Biochemist: The target is a DUF2190 family protein from Mycobacteriales: MTAIQPGQNYSAEAAADFTGKRYTVVKLDADGKVVQATAATDAILGVIDNEPKAGRTADVVLVNGSGSFKVKTGANITKDALITTNGAGLAISTTTTGNRVIGRAVRTTTSGEVAEYFKFNEKI

The starting design is a 68-residue minibinder: SHFRNFMRRKLQRQLANNRQQLKALQAIVAMVKKRKSKRAKKVVEDLEAMIKNTSSQIQEVLRQLRAL

Computed backbone of the complex, before any changes:
Amino acid sequence: MTAIQPGQNYSAEAAADFTGKRYTVVKLDADGKVVQATAATDAILGVIDNEPKAGRTADVVLVNGSGSFKVKTGANITKDALITTNGAGLAISTTTTGNRVIGRAVRTTTSGEVAEYFKFNEKI
Amino acid sequence: SHFRNFMRRKLQRQLANNRQQLKALQAIVAMVKKRKSKRAKKVVEDLEAMIKNTSSQIQEVLRQLRAL
Repeated sequence: MTAIQPGQNYSAEAAADFTGKRYTVVKLDADGKVVQATAATDAILGVIDNEPKAGRTADVVLVNGSGSFKVKTGANITKDALITTNGAGLAISTTTTGNRVIGRAVRTTTSGEVAEYFKFNEKI
Repeated sequence: SHFRNFMRRKLQRQLANNRQQLKALQAIVAMVKKRKSKRAKKVVEDLEAMIKNTSSQIQEVLRQLRAL
């Protein structure tokens, strides 16, 4: 093996209705179903890329790997800020040790908009 | 050189991100394994495959760091 794989996707059953919640931060519950993340310290799986009803398939863009993705914001985010989740699965910036970092903001984004982030927290 | 230092920093951050993901996946597997259903077994199999892939990515990043 000579190269690092690009970002990965994972599909699992949604435990809740994700209508209107595309690009929110998610985790798995005790049954292995996809639920919204509710804290920056959660075992975050990634960001959901569809809007399944409960019982339907959620498509999740995993936090590991390289490349970029999109996430809905719950606060204003400055370019290059490290991104975690708030209590509603929405991206916020963080400087707190112990918070899961999902990536680094590509550009400044206003709260409520969809932000682009790099999956690793450094870009040249 | 500037280029080698840039690549080292990039690889170190990739390593940190992959280690965070591995830790998260391991925690989820531990939680799901407590279930004994066929569905839980399938979920564990999928998650363990993701763990293997993440572990391989970590080893490849470490190899690249050693080569700088």

What does the site look like?

Structural biologist: The target's strands carry Tyr10, Leu28 and Leu62, while its loops present hydrophobic Val63 and Phe120, polar Asn64 and Asn121, and charged Asp31, Arg100 and Glu122. However plausible, the structures and binding effects here are all computed, not measured.

Biochemist: How does Q14F+N17M+M50W compare with the start?

Structural biologist: It is a poorer predicted binder. It adds hydrophobic side chains to both binder helices, but neither design has a reliable placement on the target, so contacts cannot explain the result.

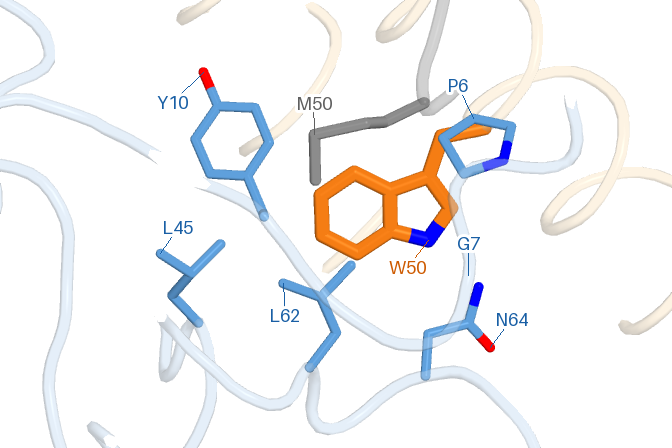
M50W near target Tyr10, Leu45 and Leu62, with the old side chain gray, the new one orange and target residues blue. In every panel, a dashed line is a polar contact in that particular model; some don't hold up in repeat predictions, and the text doesn't count them.

Biochemist: And K10F+N18L+Q64I?

Structural biologist: This variant also underperforms the start in silico. Three polar binder residues become hydrophobic, and the binding mode remains uncertain.

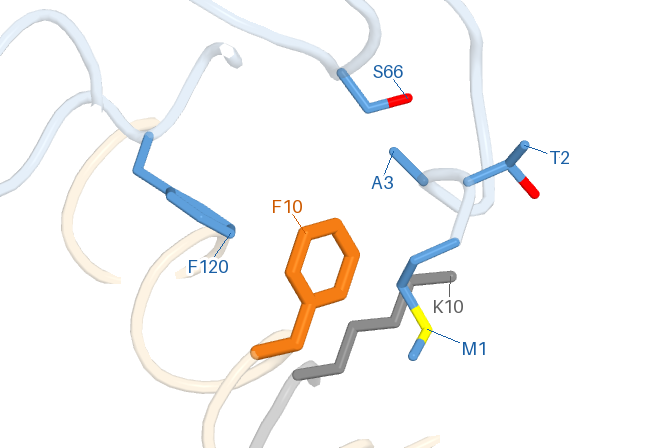
K10F with target Met1, Ser66 and Phe120.

Biochemist: What about N53R+S56I+Q64W, all on helix 2?

Structural biologist: It is inferior by the score, again with no dependable contacts to interpret. The start remains the working design.

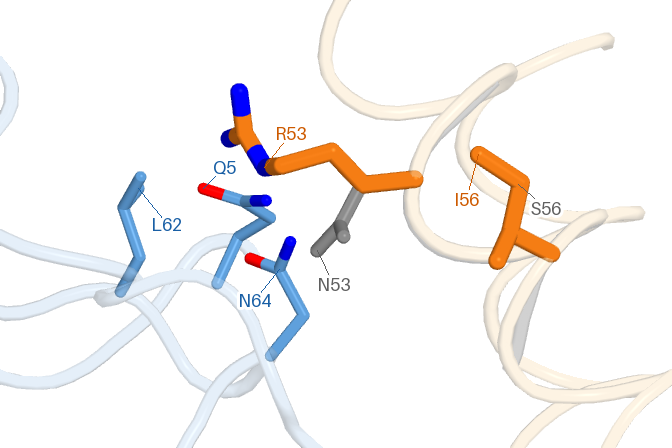
N53R and S56I near target Gln5, Leu62 and Asn64, with the old binder laid onto the new pose.

Biochemist: What does N17F+A24D+E45K do?

Structural biologist: It is predicted to boost binding greatly and becomes the working design, now with a well-defined placement. On helix 1, binder Phe17 rests against target Phe120 and Asn121, while binder Asp24 meets target Ala43 and forms a salt bridge with target Arg100. Lys45, on binder helix 2, makes no consistent contact. Aromatic packing and charge pairing plausibly anchor helix 1, though this variant cannot divide the credit.

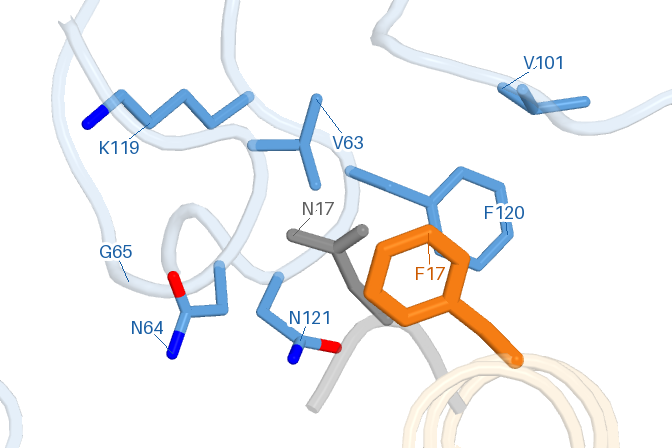
N17F among target Val63, Phe120 and Asn121.

Biochemist: On that background, what happens with Q21R?

Structural biologist: It is about equal by the score and is not kept. Binder Gln21, on helix 1, only grazes target Ile44, Val63 and Asn64. Arginine lies against that valine and hydrogen-bonds to target Asn64 and the backbone of Ile44 and Leu45. The cost of desolvating and ordering a long, charged side chain may cancel those gains.

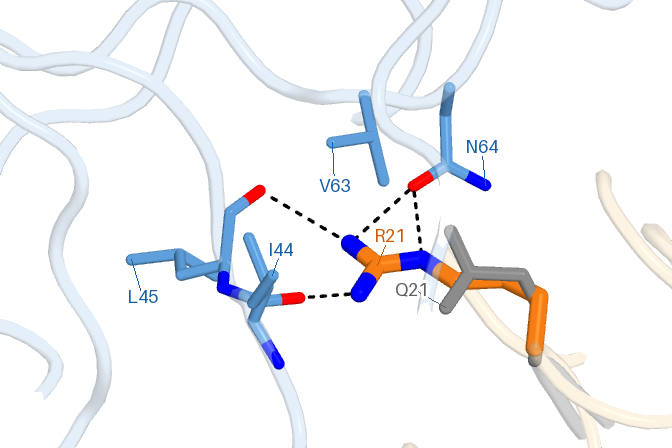
Q21R beside target Ile44, Leu45, Val63 and Asn64.

Biochemist: How does F17G fare?

Structural biologist: It is a far poorer predicted binder. The ring's packing against target Phe120 and Asn121 gives way to faint contact with Asn121, Glu122 and Lys123. The binder shifts: its Arg13 pairs with target Glu122 but nears positively charged Arg104, and its Val32 leaves target Gly32. This suggests the ring holds the binder in register, although glycine may also destabilize the helix.

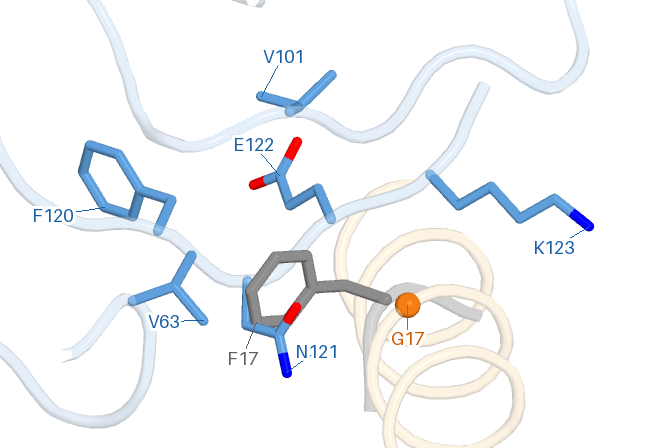
F17G with target Phe120, Asn121, Glu122 and Lys123.

Biochemist: And Q20W, one helical turn along?

Structural biologist: That is computed to be strongly unfavorable. Binder Gln20 lies against target Arg100, and tryptophan keeps that contact while adding target Gly98. The contacts don't explain the drop, though the bulky ring might disturb the neighboring salt bridge.

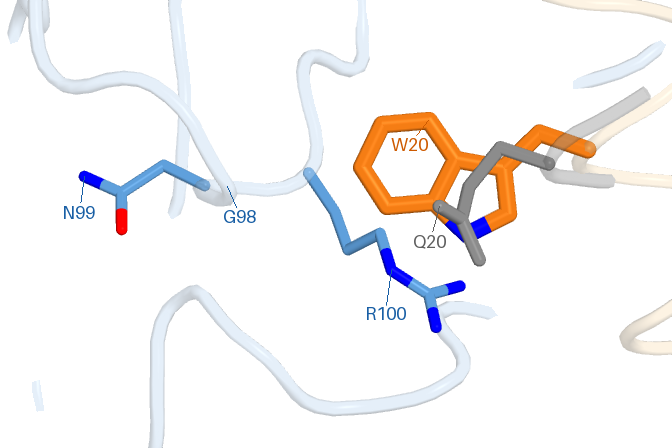
Q20W beside target Gly98, Asn99 and Arg100.

Biochemist: What about V32L, late in helix 1?

Structural biologist: Predicted binding is essentially unchanged, so valine stays. It touches target Gly32, and leucine reaches Asp31 as well. However, binder Ile28 loses target Leu28, and binder Arg35 stops packing against target Asp31, so the extra length seems merely to trade contacts.

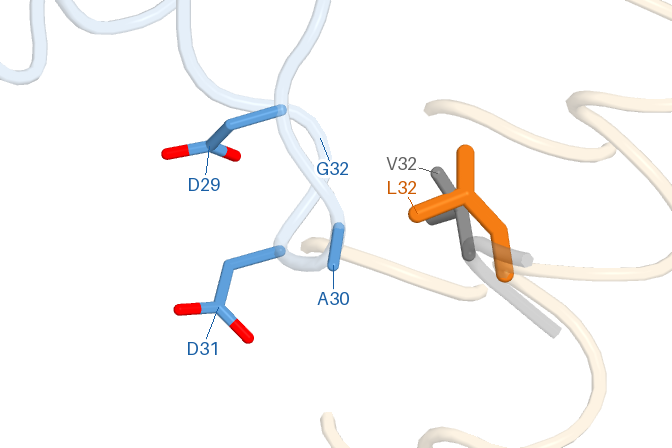
V32L with target Ala30, Asp31 and Gly32.

Biochemist: What comes of Q21F?

Structural biologist: It outperforms the working design in silico and is carried forward. Where glutamine only brushes the surface, binder Phe21 settles against target Val63 and Asn64. Binder Phe17 now reaches that valine too, binder Gln14 hydrogen-bonds to the backbone of target Phe120, and binder Lys10 pairs with target Glu122. The two rings probably shield the valine without the desolvation cost of arginine.

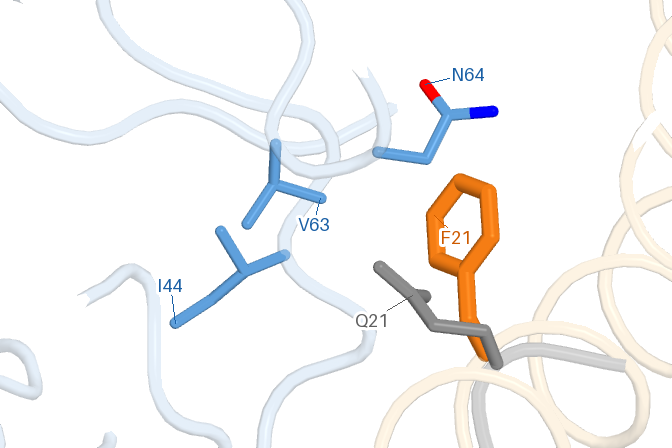
Q21F beside target Ile44, Val63 and Asn64.

Biochemist: With Phe21 in place, how does N53E do?

Structural biologist: It is computed to be roughly neutral and is left out. On helix 2, binder Asn53 skims target Gln5, whereas glutamate forms a salt bridge with target Lys123. Binder Gln57 loses target Ile124, which may offset the new pair.

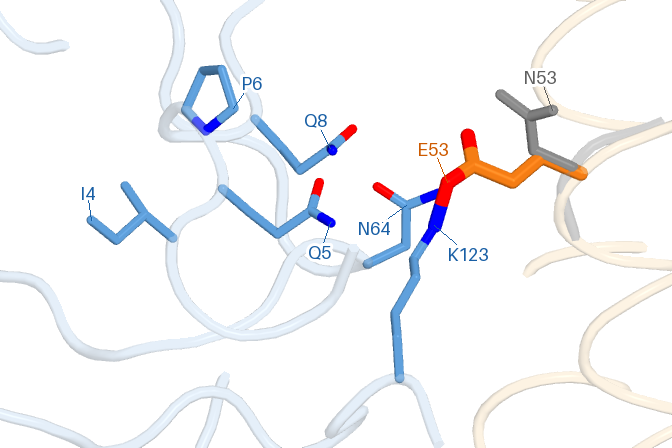
N53E near target Gln5 and Lys123.

Biochemist: And F17Y?

Structural biologist: It performs about equally in silico, so phenylalanine stays. Tyrosine keeps target Phe120 but exchanges Val63, Asn64 and Asn121 for Val101. Set beside the glycine result, this suggests that a ring against target Phe120 matters more than its exact neighbors.

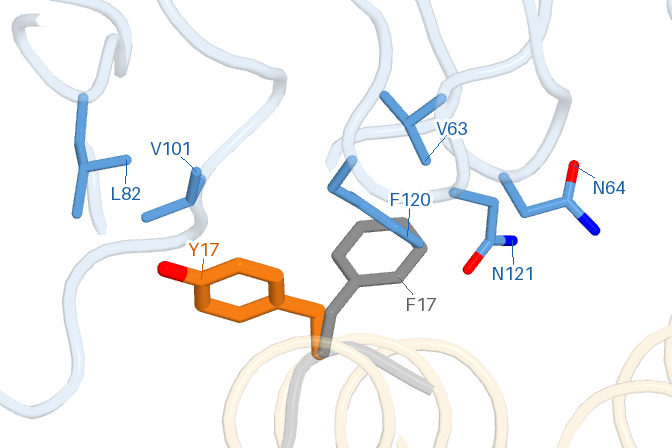
F17Y among target Val63, Val101 and Phe120.

Biochemist: What about K10F+V32L+N53Q?

Structural biologist: It is about level by the score and is not adopted. Binder position 10 swaps its salt bridge to target Glu122 for packing against Ile124, and position 53 moves from target Gln5 to Pro6. Binder Leu32 touches the same residues as valine, while binder Ile28 and Arg35 again lose packing. These exchanges may balance out.

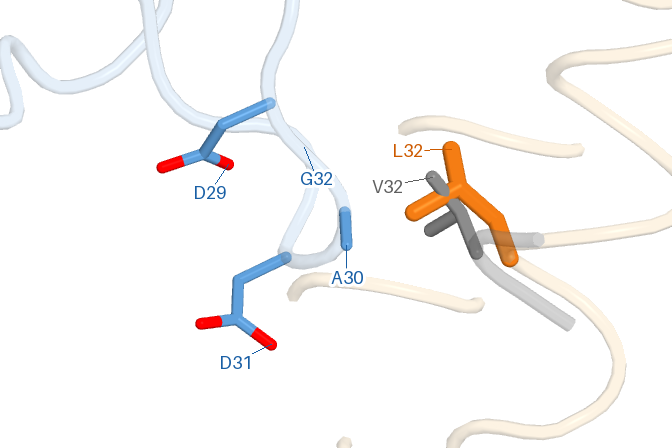
V32L beside target Asp31 and Gly32.

Biochemist: How does N18E+D24F+R39K compare?

Structural biologist: It is predicted to diminish binding sharply, and the binder's placement becomes uncertain. In the working design, binder Asn18 hydrogen-bonds to target Asn121, binder Asp24 pairs with target Arg100, and binder Arg39 lies against target Glu13 and Lys33. Losing such polar contacts could be responsible, but no single change can be blamed.

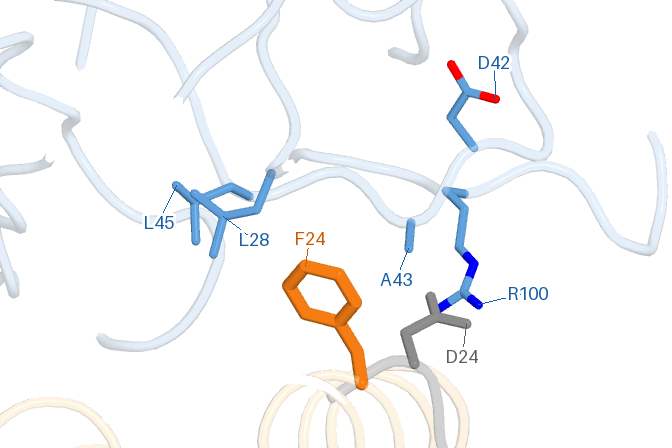
D24F with target Asp42, Ala43 and Arg100.

Biochemist: What does V43L do on helix 2?

Structural biologist: It is far inferior by the score. Both side chains meet target Gly32, but with leucine, binder Ile28 loses target Ala43, binder Val32 loses target Asp31, and binder Lys10 loses its bridge to target Glu122. Glycine lets a helix approach closely, so a longer side chain may wedge the surfaces apart.

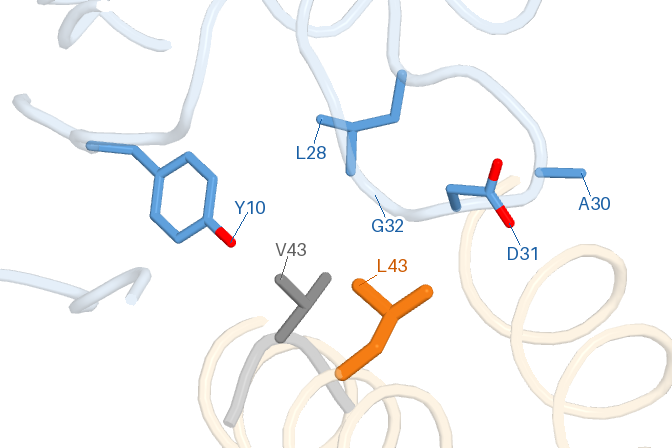
V43L near target Tyr10, Leu28 and Gly32.

Biochemist: And F21Q+V43I+E60K?

Structural biologist: This variant underperforms by a wide margin in silico. Binder Gln21 hydrogen-bonds to target Asn64 but gives up the ring's packing against Val63. Binder Ile43 still meets target Gly32, while binder Val32 and Arg35 lose packing nearby. At binder position 60, a faint contact with target Ile124 disappears. Undoing Q21F probably contributes, and crowding at position 43 may add to it.

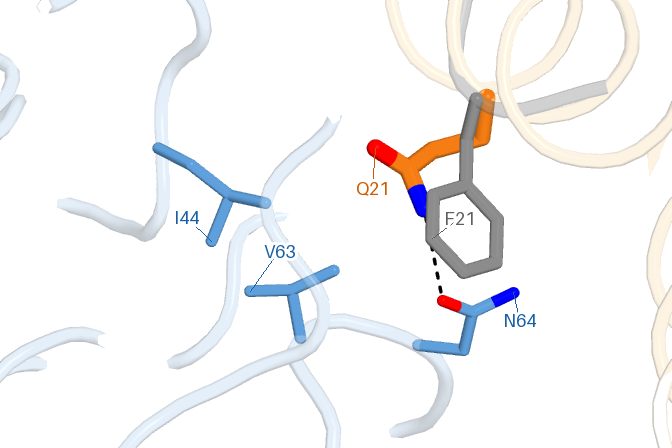
F21Q with target Ile44, Val63 and Asn64.

Biochemist: What happens with D24A+V32L+R39K?

Structural biologist: It is a much poorer predicted binder. Binder Ala24 keeps target Ala43 but cannot pair with Arg100. Binder Leu32 adds target Ala30, and binder Lys39 bridges to target Glu13 while leaving Lys33. Since V32L alone is about neutral, the lost aspartate is a reasonable suspect, but both variants that remove it also carry R39K.

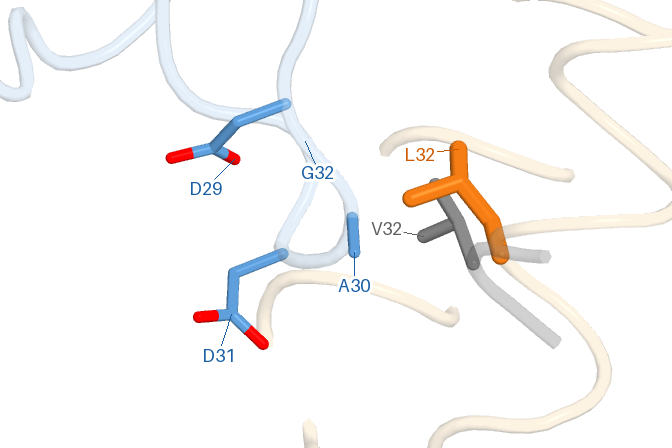
V32L near target Ala30, Asp31 and Gly32.

Biochemist: How about D46M?

Structural biologist: The change is computed to be unfavorable. On helix 2, binder Asp46 both touches target Tyr10 and hydrogen-bonds to it. Methionine retains only the packing, and binder contacts with target Glu122 and Gly32 lapse elsewhere. The tyrosine seems to prefer a polar partner here.

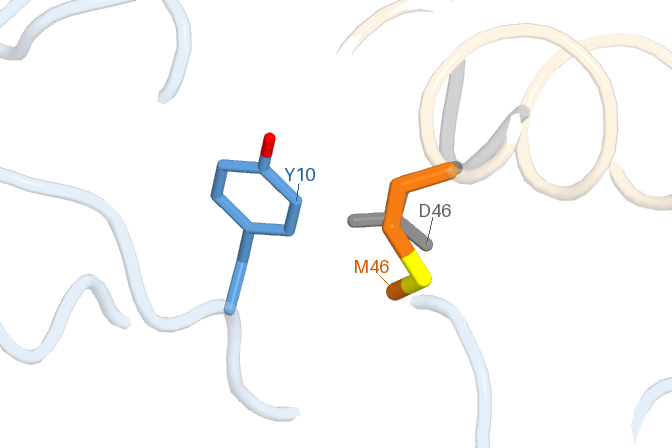
D46M beside target Tyr10.

Biochemist: And L22M+V32L+S56D?

Structural biologist: Predicted binding hardly moves, and the changes are not kept. Binder position 22 has no lasting target contact either way, and binder Leu32 keeps valine's partners. Binder Asp56 gains only a glancing contact with target Ile124, while binder Ile28 loses target Leu28 and Ala43.

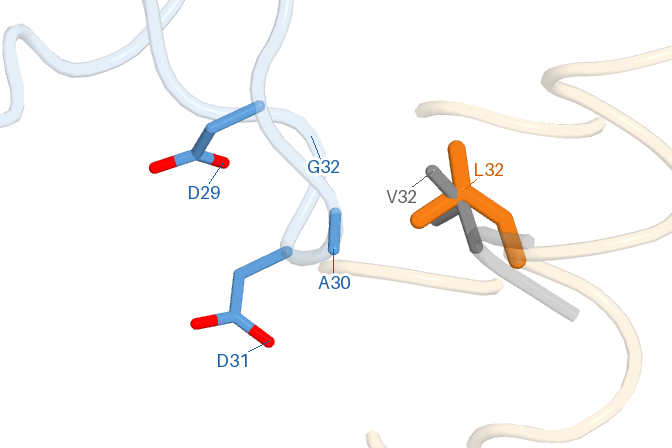
V32L with target Asp29, Asp31 and Gly32.

Biochemist: Which design ranks highest overall?

Structural biologist: The one carrying N17F+Q21F+A24D+E45K, which is far superior to the start by the score and has a confidently predicted interface: SHFRNFMRRKLQRQLAFNRQFLKDLQAIVAMVKKRKSKRAKKVVKDLEAMIKNTSSQIQEVLRQLRAL

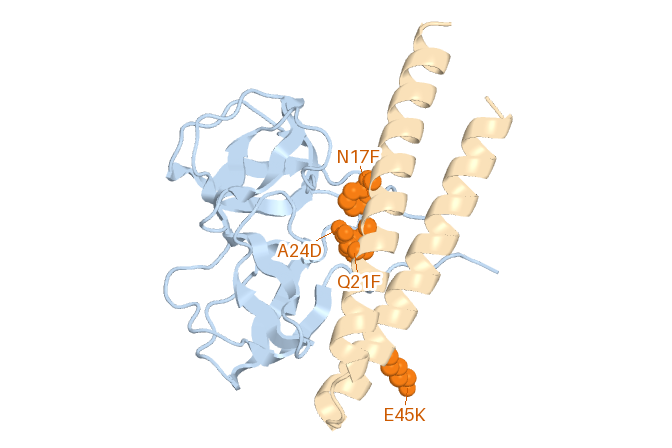
The whole final complex, with the target pale blue, the binder pale orange and side chains that differ from the start as orange spheres.

Biochemist: So what does this target want from a binder?

Structural biologist: The predictions favor aromatic rings on helix 1: phenylalanine or tyrosine at 17 against target Phe120, and phenylalanine at 21 over target Val63 and Asn64. They also favor binder Asp46 as a hydrogen-bond partner for target Tyr10 and, less certainly because it never changes alone, binder Asp24 opposite target Arg100. Facing target Gly32, they prefer a compact valine at binder position 43.

They disfavor glycine at binder position 17, tryptophan at 20, leucine at 43 and methionine at 46. Extra contacts from binder Arg21, Leu32 or Glu53 bring no clear predicted gain, so each new contact has to be weighed against what it costs elsewhere.